# Side-chain replacements in a minibinder against a LON substrate-binding domain

The starting design was an 88-residue helical minibinder that lay with helices 1 and 4 against a LON peptidase substrate-binding domain-containing protein from Nitrobacteraceae.

Target: MPINAEYRGPGDLPEVIPVFPLPGALLLPRGQMPLNIFEPRYLSLVDDSLRDGHRLIGMIQPDFSHSRDEAKPALFRVGCVGRITQLAEAGDGRYILELTGISRFKVIEELTVLTAYRQCKVDYFPYLDDFTARK

Starting binder: SVEERLKEALEEVFDFLKDLAKESGKEEYSKEEFPQVIEIYFFILALKNIGVSEEDFEKIVKVEEKKYSGNPLILNILFQMANVVLNN

Predicted starting complex, target first:
């Protein structure tokens, strides 16, 4: 059974997505990843995504070896976008959610934003096979 | 087939690791992870082929996680490949 939306190619995904830098959190196309969201900035990411976003989160690895600011580490330039396919509010204000991976991406640039969470312009074209491998 | 999906997952993980190594400028980044990913692939495939119950599968994978303690990337890869089988 497909997820709620169909993703046939890069044209079905936004060029700008919010990113969640999480060490070790490798999301694969068609893979599933449970997340427990408790930090205020990432609660805001989820709220914004549900309100007027695309229900998409870009999972990406932080690069602490090249970072000057431990609070805002550098990002590796490869990640995977996932769609929120399940969501529950824990009774204490946290979210428990599941991401389903869609496509890998390369980071074109990180945007300067007013949100507490980071956002990146991304390129899906290096990973076109992620859309066809679903068959 | 589940086996085809596992091989596909293996190839996607290798592509991820190669891209991460290239972006960091450290070819050594993949030297440590590639053998562990191969071990995980064959471990999951063998366990699938034995045909244990889902409960036993999960228990055995949980024990295997101890081999990769302290390496969240490798632990996540184990989780992702195990889920290929569990979600068949």
């Amino acid at each position: 059974m497909p997820i709620n939306a169909e993703y046939r190619g890069p044209g079905d995904l936004p060029e700008v997505i919010p990113v969640f830098p999480l060490p070790g959190a490798l999301l694969l196309p068609r893979g599933q990843m449970p997340l427990n969201i408790f930090e205020p900035r990432y609660l805001s990411l989820v709220d914004d995504s549900l309100r007027d976003g695309h229900r998409l989160i870009g999972m990406i690895q932080p690069d602490f070896s090249h970072s000057r600011d431990e609070a805002k580490p550098a990002l590796f330039r490869v990640g995977c976008v996932g769609r929120i396919t399940q969501l529950a509010e824990a009774g204490d204000g946290r979210y428990i959610l599941e991401l389903t991976g869609i496509s890998r991406f390369k980071v074109i640039e990180e945007l300067t934003v007013l949100t507490a969470y980071r956002q990146c312009k991304v390129d899906y074209f290096p990973y076109l096979d992620d859309f066809t491998a679903r068959k | 087939s589940v086996e085809e999906r596992l091989k596909e997952a293996l190839e996607e993980v290798f592509d991820f690791l190669k891209d991460l190594a290239k972006e960091s400028g450290k070819e050594e980044y993949s030297k440590e992870e590639f053998p562990q990913v191969i071990e995980i692939y064959f471990f999951i495939l063998a366990l699938k082929n034995i045909g244990v119950s889902e409960e036993d599968f999960e228990k055995i994978v949980k024990v295997e996680e101890k081999k990769y303690s302290g390496n969240p990337l490798i632990l996540n890869i184990l989780f992702q490949m195990a889920n290929v089988v569990l979600n068949n």

Helix 1 ran across the target's Arg30, Leu28, Val78 and Phe76, while helix 4 followed its Gly24 to Pro34 stretch. All structures and outcomes here came from computation, with nothing measured in an assay. Each step changed the parent sequence, meaning the best binder up to then.

## Step 1: Positions 72 and 76

Leucine in place of Pro72, with tyrosine in place of Asn76, gave a large loss of predicted affinity. Both original residues had touched the target's Gly24, and Asn76 had hydrogen-bonded to its Leu26 backbone. Tyrosine may have been too bulky there, but the variant could not be placed reliably.

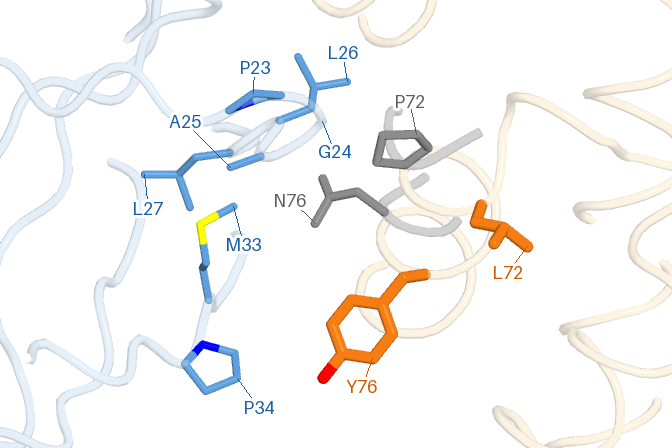
Binder Leu72 and Tyr76, overlaid on the parent's pose near target Gly24 and Leu26, with old side chains gray, new ones orange and target residues blue. In every panel, a dashed line is a polar contact in that particular model; the discussion ignores those that don't recur across predictions.

## Step 2: Positions 19 and 23

With glutamate in place of Asp19 and glutamine in place of Glu23, predicted binding improved. The longer Glu19 traded a hydrogen bond to the target's Tyr127 for a salt bridge with its Lys106. Gln23, whose amide can donate hydrogen bonds, engaged the backbone of target Leu75 and Arg77. Both replacements entered the parent sequence.

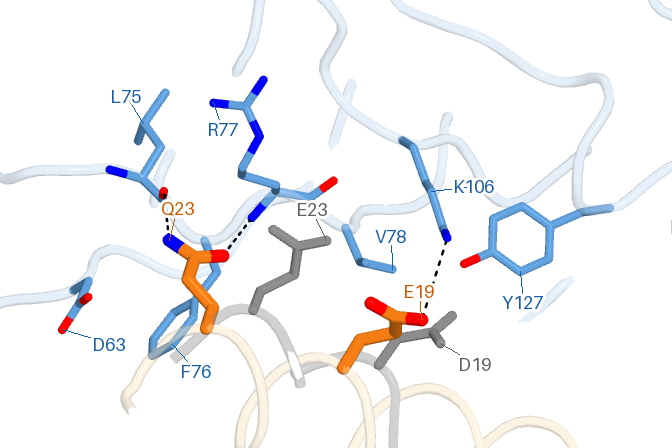
Binder Glu19 and Gln23 with target Leu75, Arg77, Lys106 and Tyr127.

## Step 3: Positions 8 and 23

Proline in place of Glu8 and glutamate in place of Gln23 rendered the binder far weaker in the prediction. Position 8 lost its salt bridge to the target's Arg30, and proline may also have strained helix 1. Glu23 kept the backbone bond to target Arg77 but lost the one to Leu75.

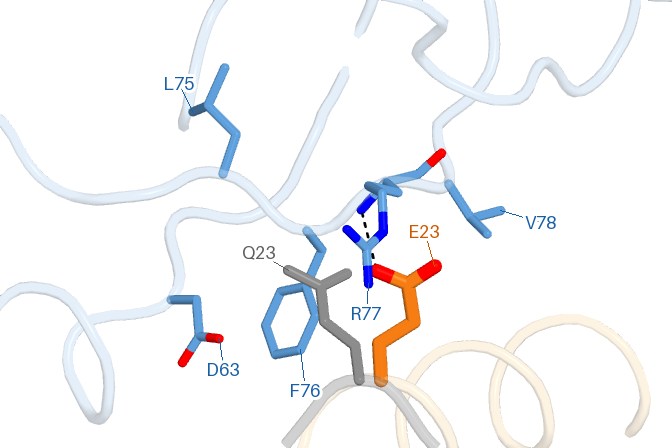
Glutamate replacing binder Gln23, beside target Leu75, Phe76 and Arg77.

## Step 4: Positions 73 and 76

The computed effect of isoleucine in place of Leu73 and methionine in place of Asn76 was strongly unfavorable. Ile73 only grazed the target's Gly24. Met76 added contact with target Met33 but gave up the Leu26 backbone hydrogen bond, plausibly the costlier change.

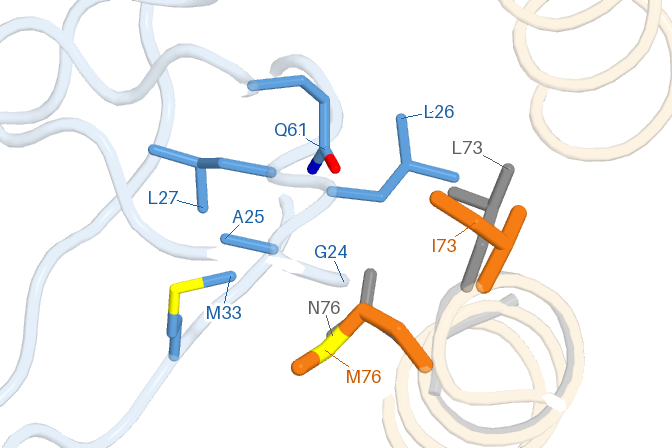
Binder Ile73 and Met76 with target Gly24, Leu26 and Met33.

## Step 5: Positions 16 and 76

Tyrosine in place of Phe16, together with serine in place of Asn76, favored modelled binding. Tyr16 kept an aromatic ring against the target's Leu26 and Val78. Ser76 preserved the Leu26 backbone bond with a smaller side chain, suggesting that this bond mattered more than bulk. Both were carried forward.

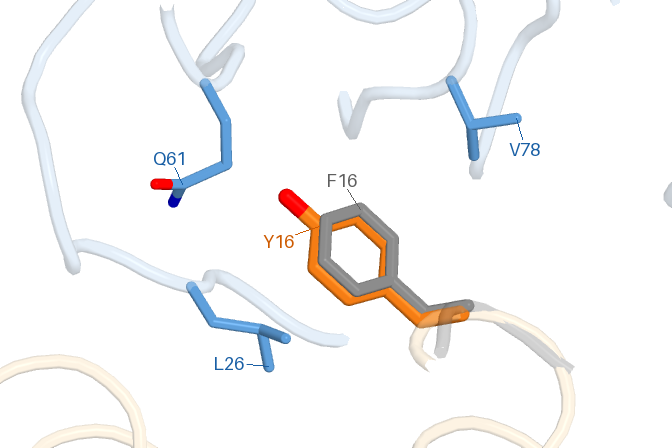
Tyrosine replacing binder Phe16, among target Leu26, Gln61 and Val78.

## Step 6: Position 72

After aspartate was put in place of Pro72, predicted binding deteriorated sharply. Proline had rested on the target's Gly24, and no dependable pose emerged without it. A charge may be poorly tolerated there, or proline may help shape the start of helix 4.

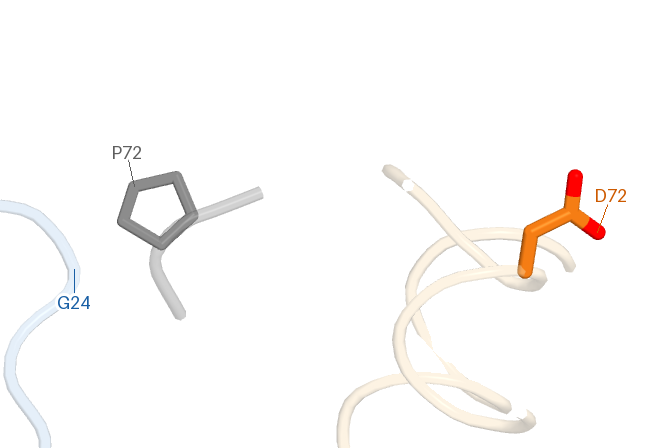
Binder Asp72, overlaid on the parent's pose beside target Gly24.

## Step 7: Position 12

Isoleucine in place of Glu12 brought a gain in predicted affinity. Glutamate had lain against the target's Pro29 and Arg104, close to the like charge of Asp130. Isoleucine kept that packing, added target Leu28 and removed the likely repulsion. It joined the parent sequence.

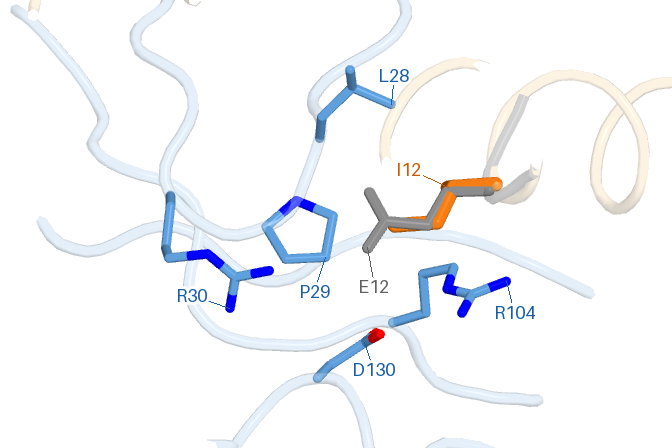
Isoleucine replacing binder Glu12, near target Leu28, Pro29, Arg104 and Asp130.

## Step 8: Positions 8, 77 and 87

With alanine in place of Glu8, valine in place of Ile77 and leucine in place of Asn87, computed binding was impaired. The salt bridge to the target's Arg30 vanished, the shorter Val77 scarcely reached its Leu26, and Leu87 touched its Gln32 without the former hydrogen bond. Any of these could have contributed.

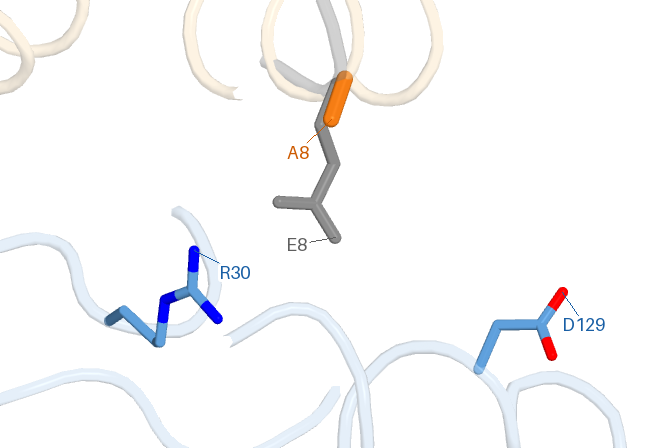
Alanine replacing binder Glu8, near target Arg30 and Asp129.

## Step 9: Positions 12 and 79

Leucine in place of Ile12 and methionine in place of Phe79 made the binder much weaker by prediction. Leu12 lost contact with the target's Leu28, while Met79 stayed on its Pro34 and added Met33. Side-chain shape may have mattered, though these modest shifts hardly explained so large a drop.

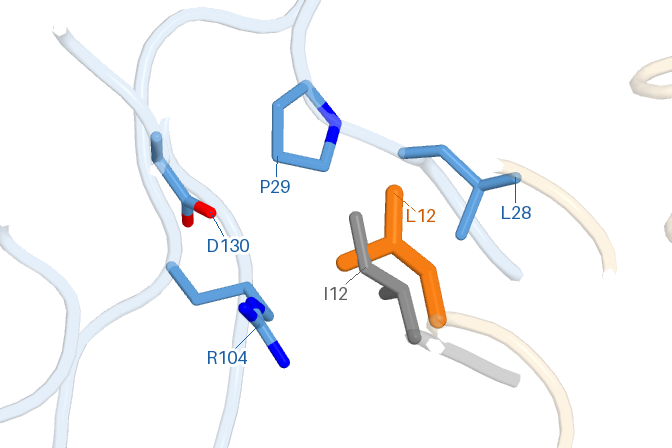
Leucine replacing binder Ile12, near target Leu28, Pro29 and Arg104.

## Step 10: Positions 13 and 71

Alanine in place of Val13 and aspartate in place of Asn71 had an unfavorable predicted effect. Ala13 retained little of valine's contact with the target's Leu28, and binder Ile12 lost that contact too. Loop position 71 had no stable partner either way, leaving the cause uncertain.

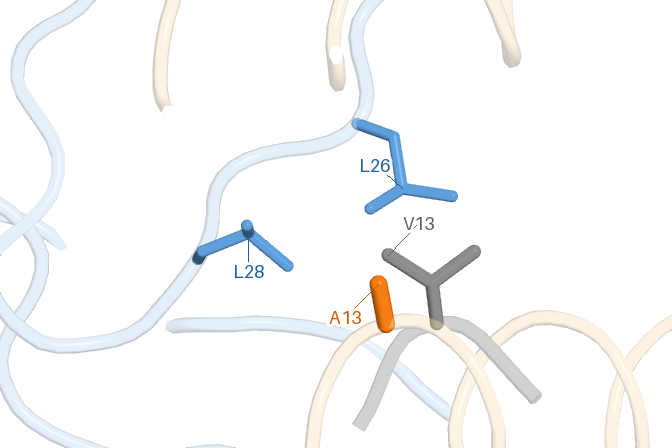
Alanine replacing binder Val13, beside target Leu26 and Leu28.

## Step 11: Positions 8 and 23

Asparagine in place of Glu8, with histidine in place of Gln23, disfavored modelled binding. Neutral Asn8 could not form the salt bridge to the target's Arg30. His23 kept a hydrogen bond to target Asp63 but lost those to the Leu75 and Arg77 backbone, perhaps because its ring could not match glutamine's geometry.

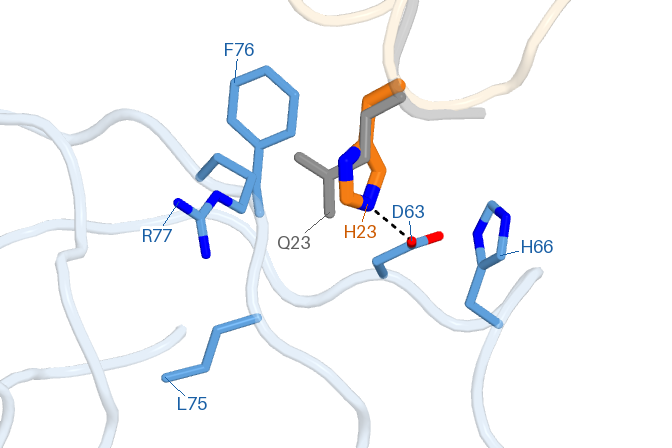
Histidine replacing binder Gln23, near target Asp63, Leu75, Phe76 and Arg77.

## Step 12: Positions 15, 16 and 80

With tryptophan in place of Asp15, asparagine in place of Tyr16 and phenylalanine in place of Gln80, predicted binding fell steeply. No trustworthy pose remained. The replacements removed the acid paired with the target's Arg104, the ring on its Leu26, and the amide bonded to its backbone at Leu26, Leu28 and Gln32.

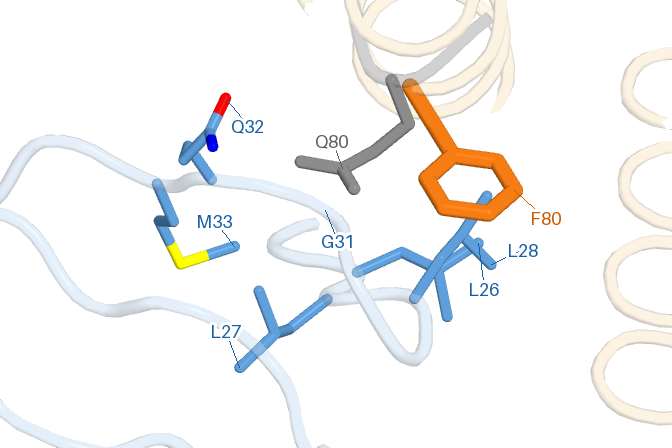
Binder Phe80, overlaid on the parent's pose near target Leu26, Leu28 and Gln32.

## Step 13: Positions 13, 38 and 73

Alanine in place of Val13, arginine in place of Ile38 and isoleucine in place of Leu73 yielded a predicted affinity gain. Ile73 added the target's Leu26 to the existing Gly24 contact, Ala13 again just brushed its Leu28, and position 38 made no lasting contact. Ala13 and Ile73 had each appeared in a losing variant, so their value may depend on context. All three were kept, with none individually credited.

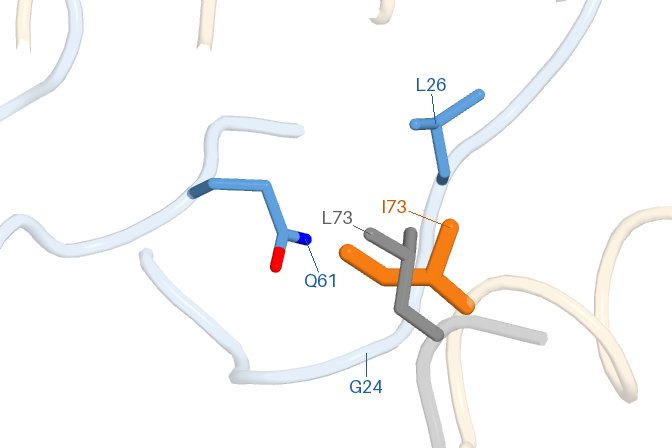
Isoleucine replacing binder Leu73, near target Gly24, Leu26 and Gln61.

## Step 14: Positions 8 and 11

With aspartate in place of both Glu8 and Glu11, expected binding was roughly preserved. Asp8 still paired with the target's Arg30, whereas the shortened Asp11 lost the salt bridge to Arg134, suggesting that this bridge was dispensable. The parent sequence stayed unchanged.

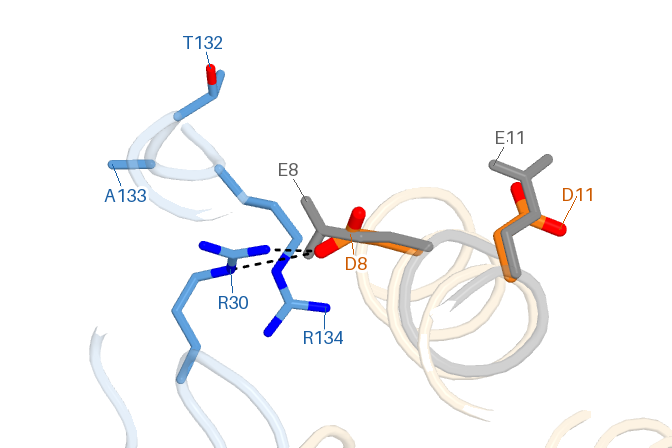
Binder Asp8 and Asp11 with target Arg30 and Arg134.

## Step 15: Positions 15, 20 and 80

Serine in place of Asp15, isoleucine in place of Leu20 and arginine in place of Gln80 left the binder far weaker in the model, with no reliable pose. Asp15 had paired with the target's Arg104, Leu20 had lain on its Gln61 and Phe76, and Gln80 had bonded to its backbone. Arginine may have fitted that backbone site poorly, but its effect was not isolated.

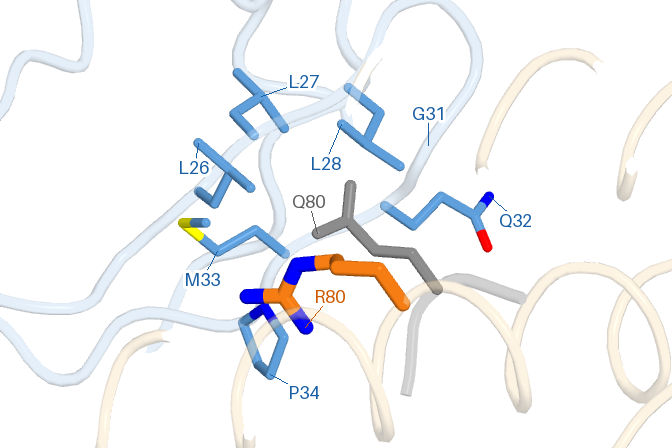
Arginine replacing binder Gln80, near target Leu26, Leu28 and Gly31.

## Step 16: Positions 35, 49 and 58

Lysine in place of Pro35, glutamine in place of Asn49 and arginine in place of Glu58 were together unfavorable for predicted binding. These positions in helices 2 and 3 had no consistent target contact before or after, so the interface offered no explanation.

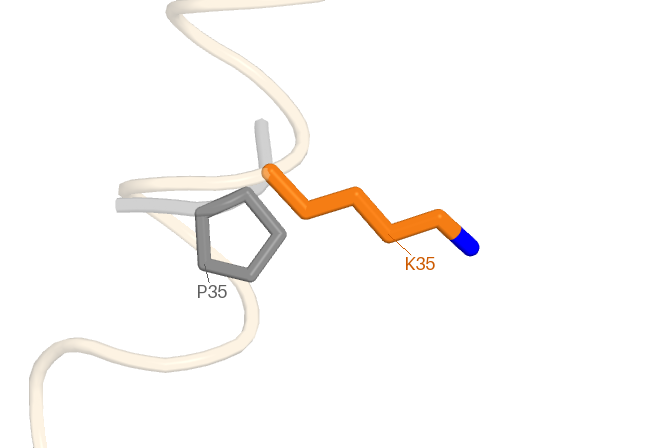
Lysine replacing binder Pro35, with no target residue close enough to draw.

## What the predictions favor

The best design came from step 13 and was predicted to bind far better than the start, with a confidently modelled interface. It carried Ile12, Ala13, Tyr16, Glu19, Gln23, Arg38, Ile73 and Ser76.

Final binder: SVEERLKEALEIAFDYLKELAKQSGKEEYSKEEFPQVREIYFFILALKNIGVSEEDFEKIVKVEEKKYSGNPIILSILFQMANVVLNN

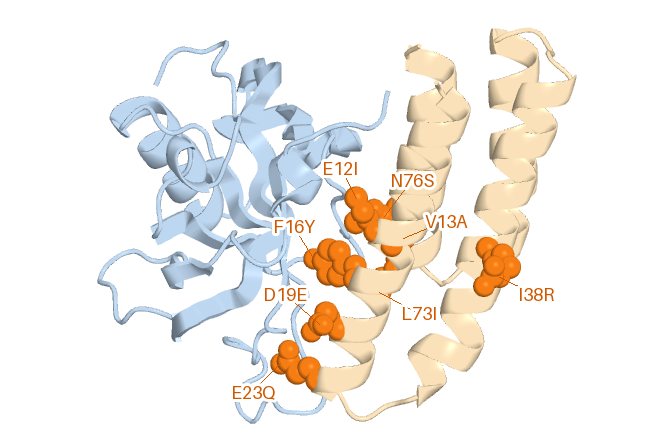
The final complex, with the target pale blue, the binder pale orange and side chains that differ from the start as orange spheres.

On binder helix 1, the predictions favor acids at 8, 15 and 19, facing the target's Arg30, Arg104 and Lys106. Position 12 suits isoleucine better than an acid near target Asp130. An aromatic ring at 16 covers target Leu26 and Val78, Leu20 rests on Phe76, and glutamine at 23 bonds to the Leu75 and Arg77 backbone.

On helix 4, they favor Pro72 against target Gly24, a small polar residue at 76 and glutamine at 80 for the backbone around Leu26 and Leu28, and nonpolar side chains at 73 and 79 against Leu26 and Pro34.

The changes to avoid are aspartate at 72, bulky residues at 76 or 80 that sacrifice backbone hydrogen bonds, and loss of the acid at 8 or 15. Only the results for isoleucine replacing Glu12 and aspartate replacing Pro72 came from single replacements, so the other preferences are more tentative.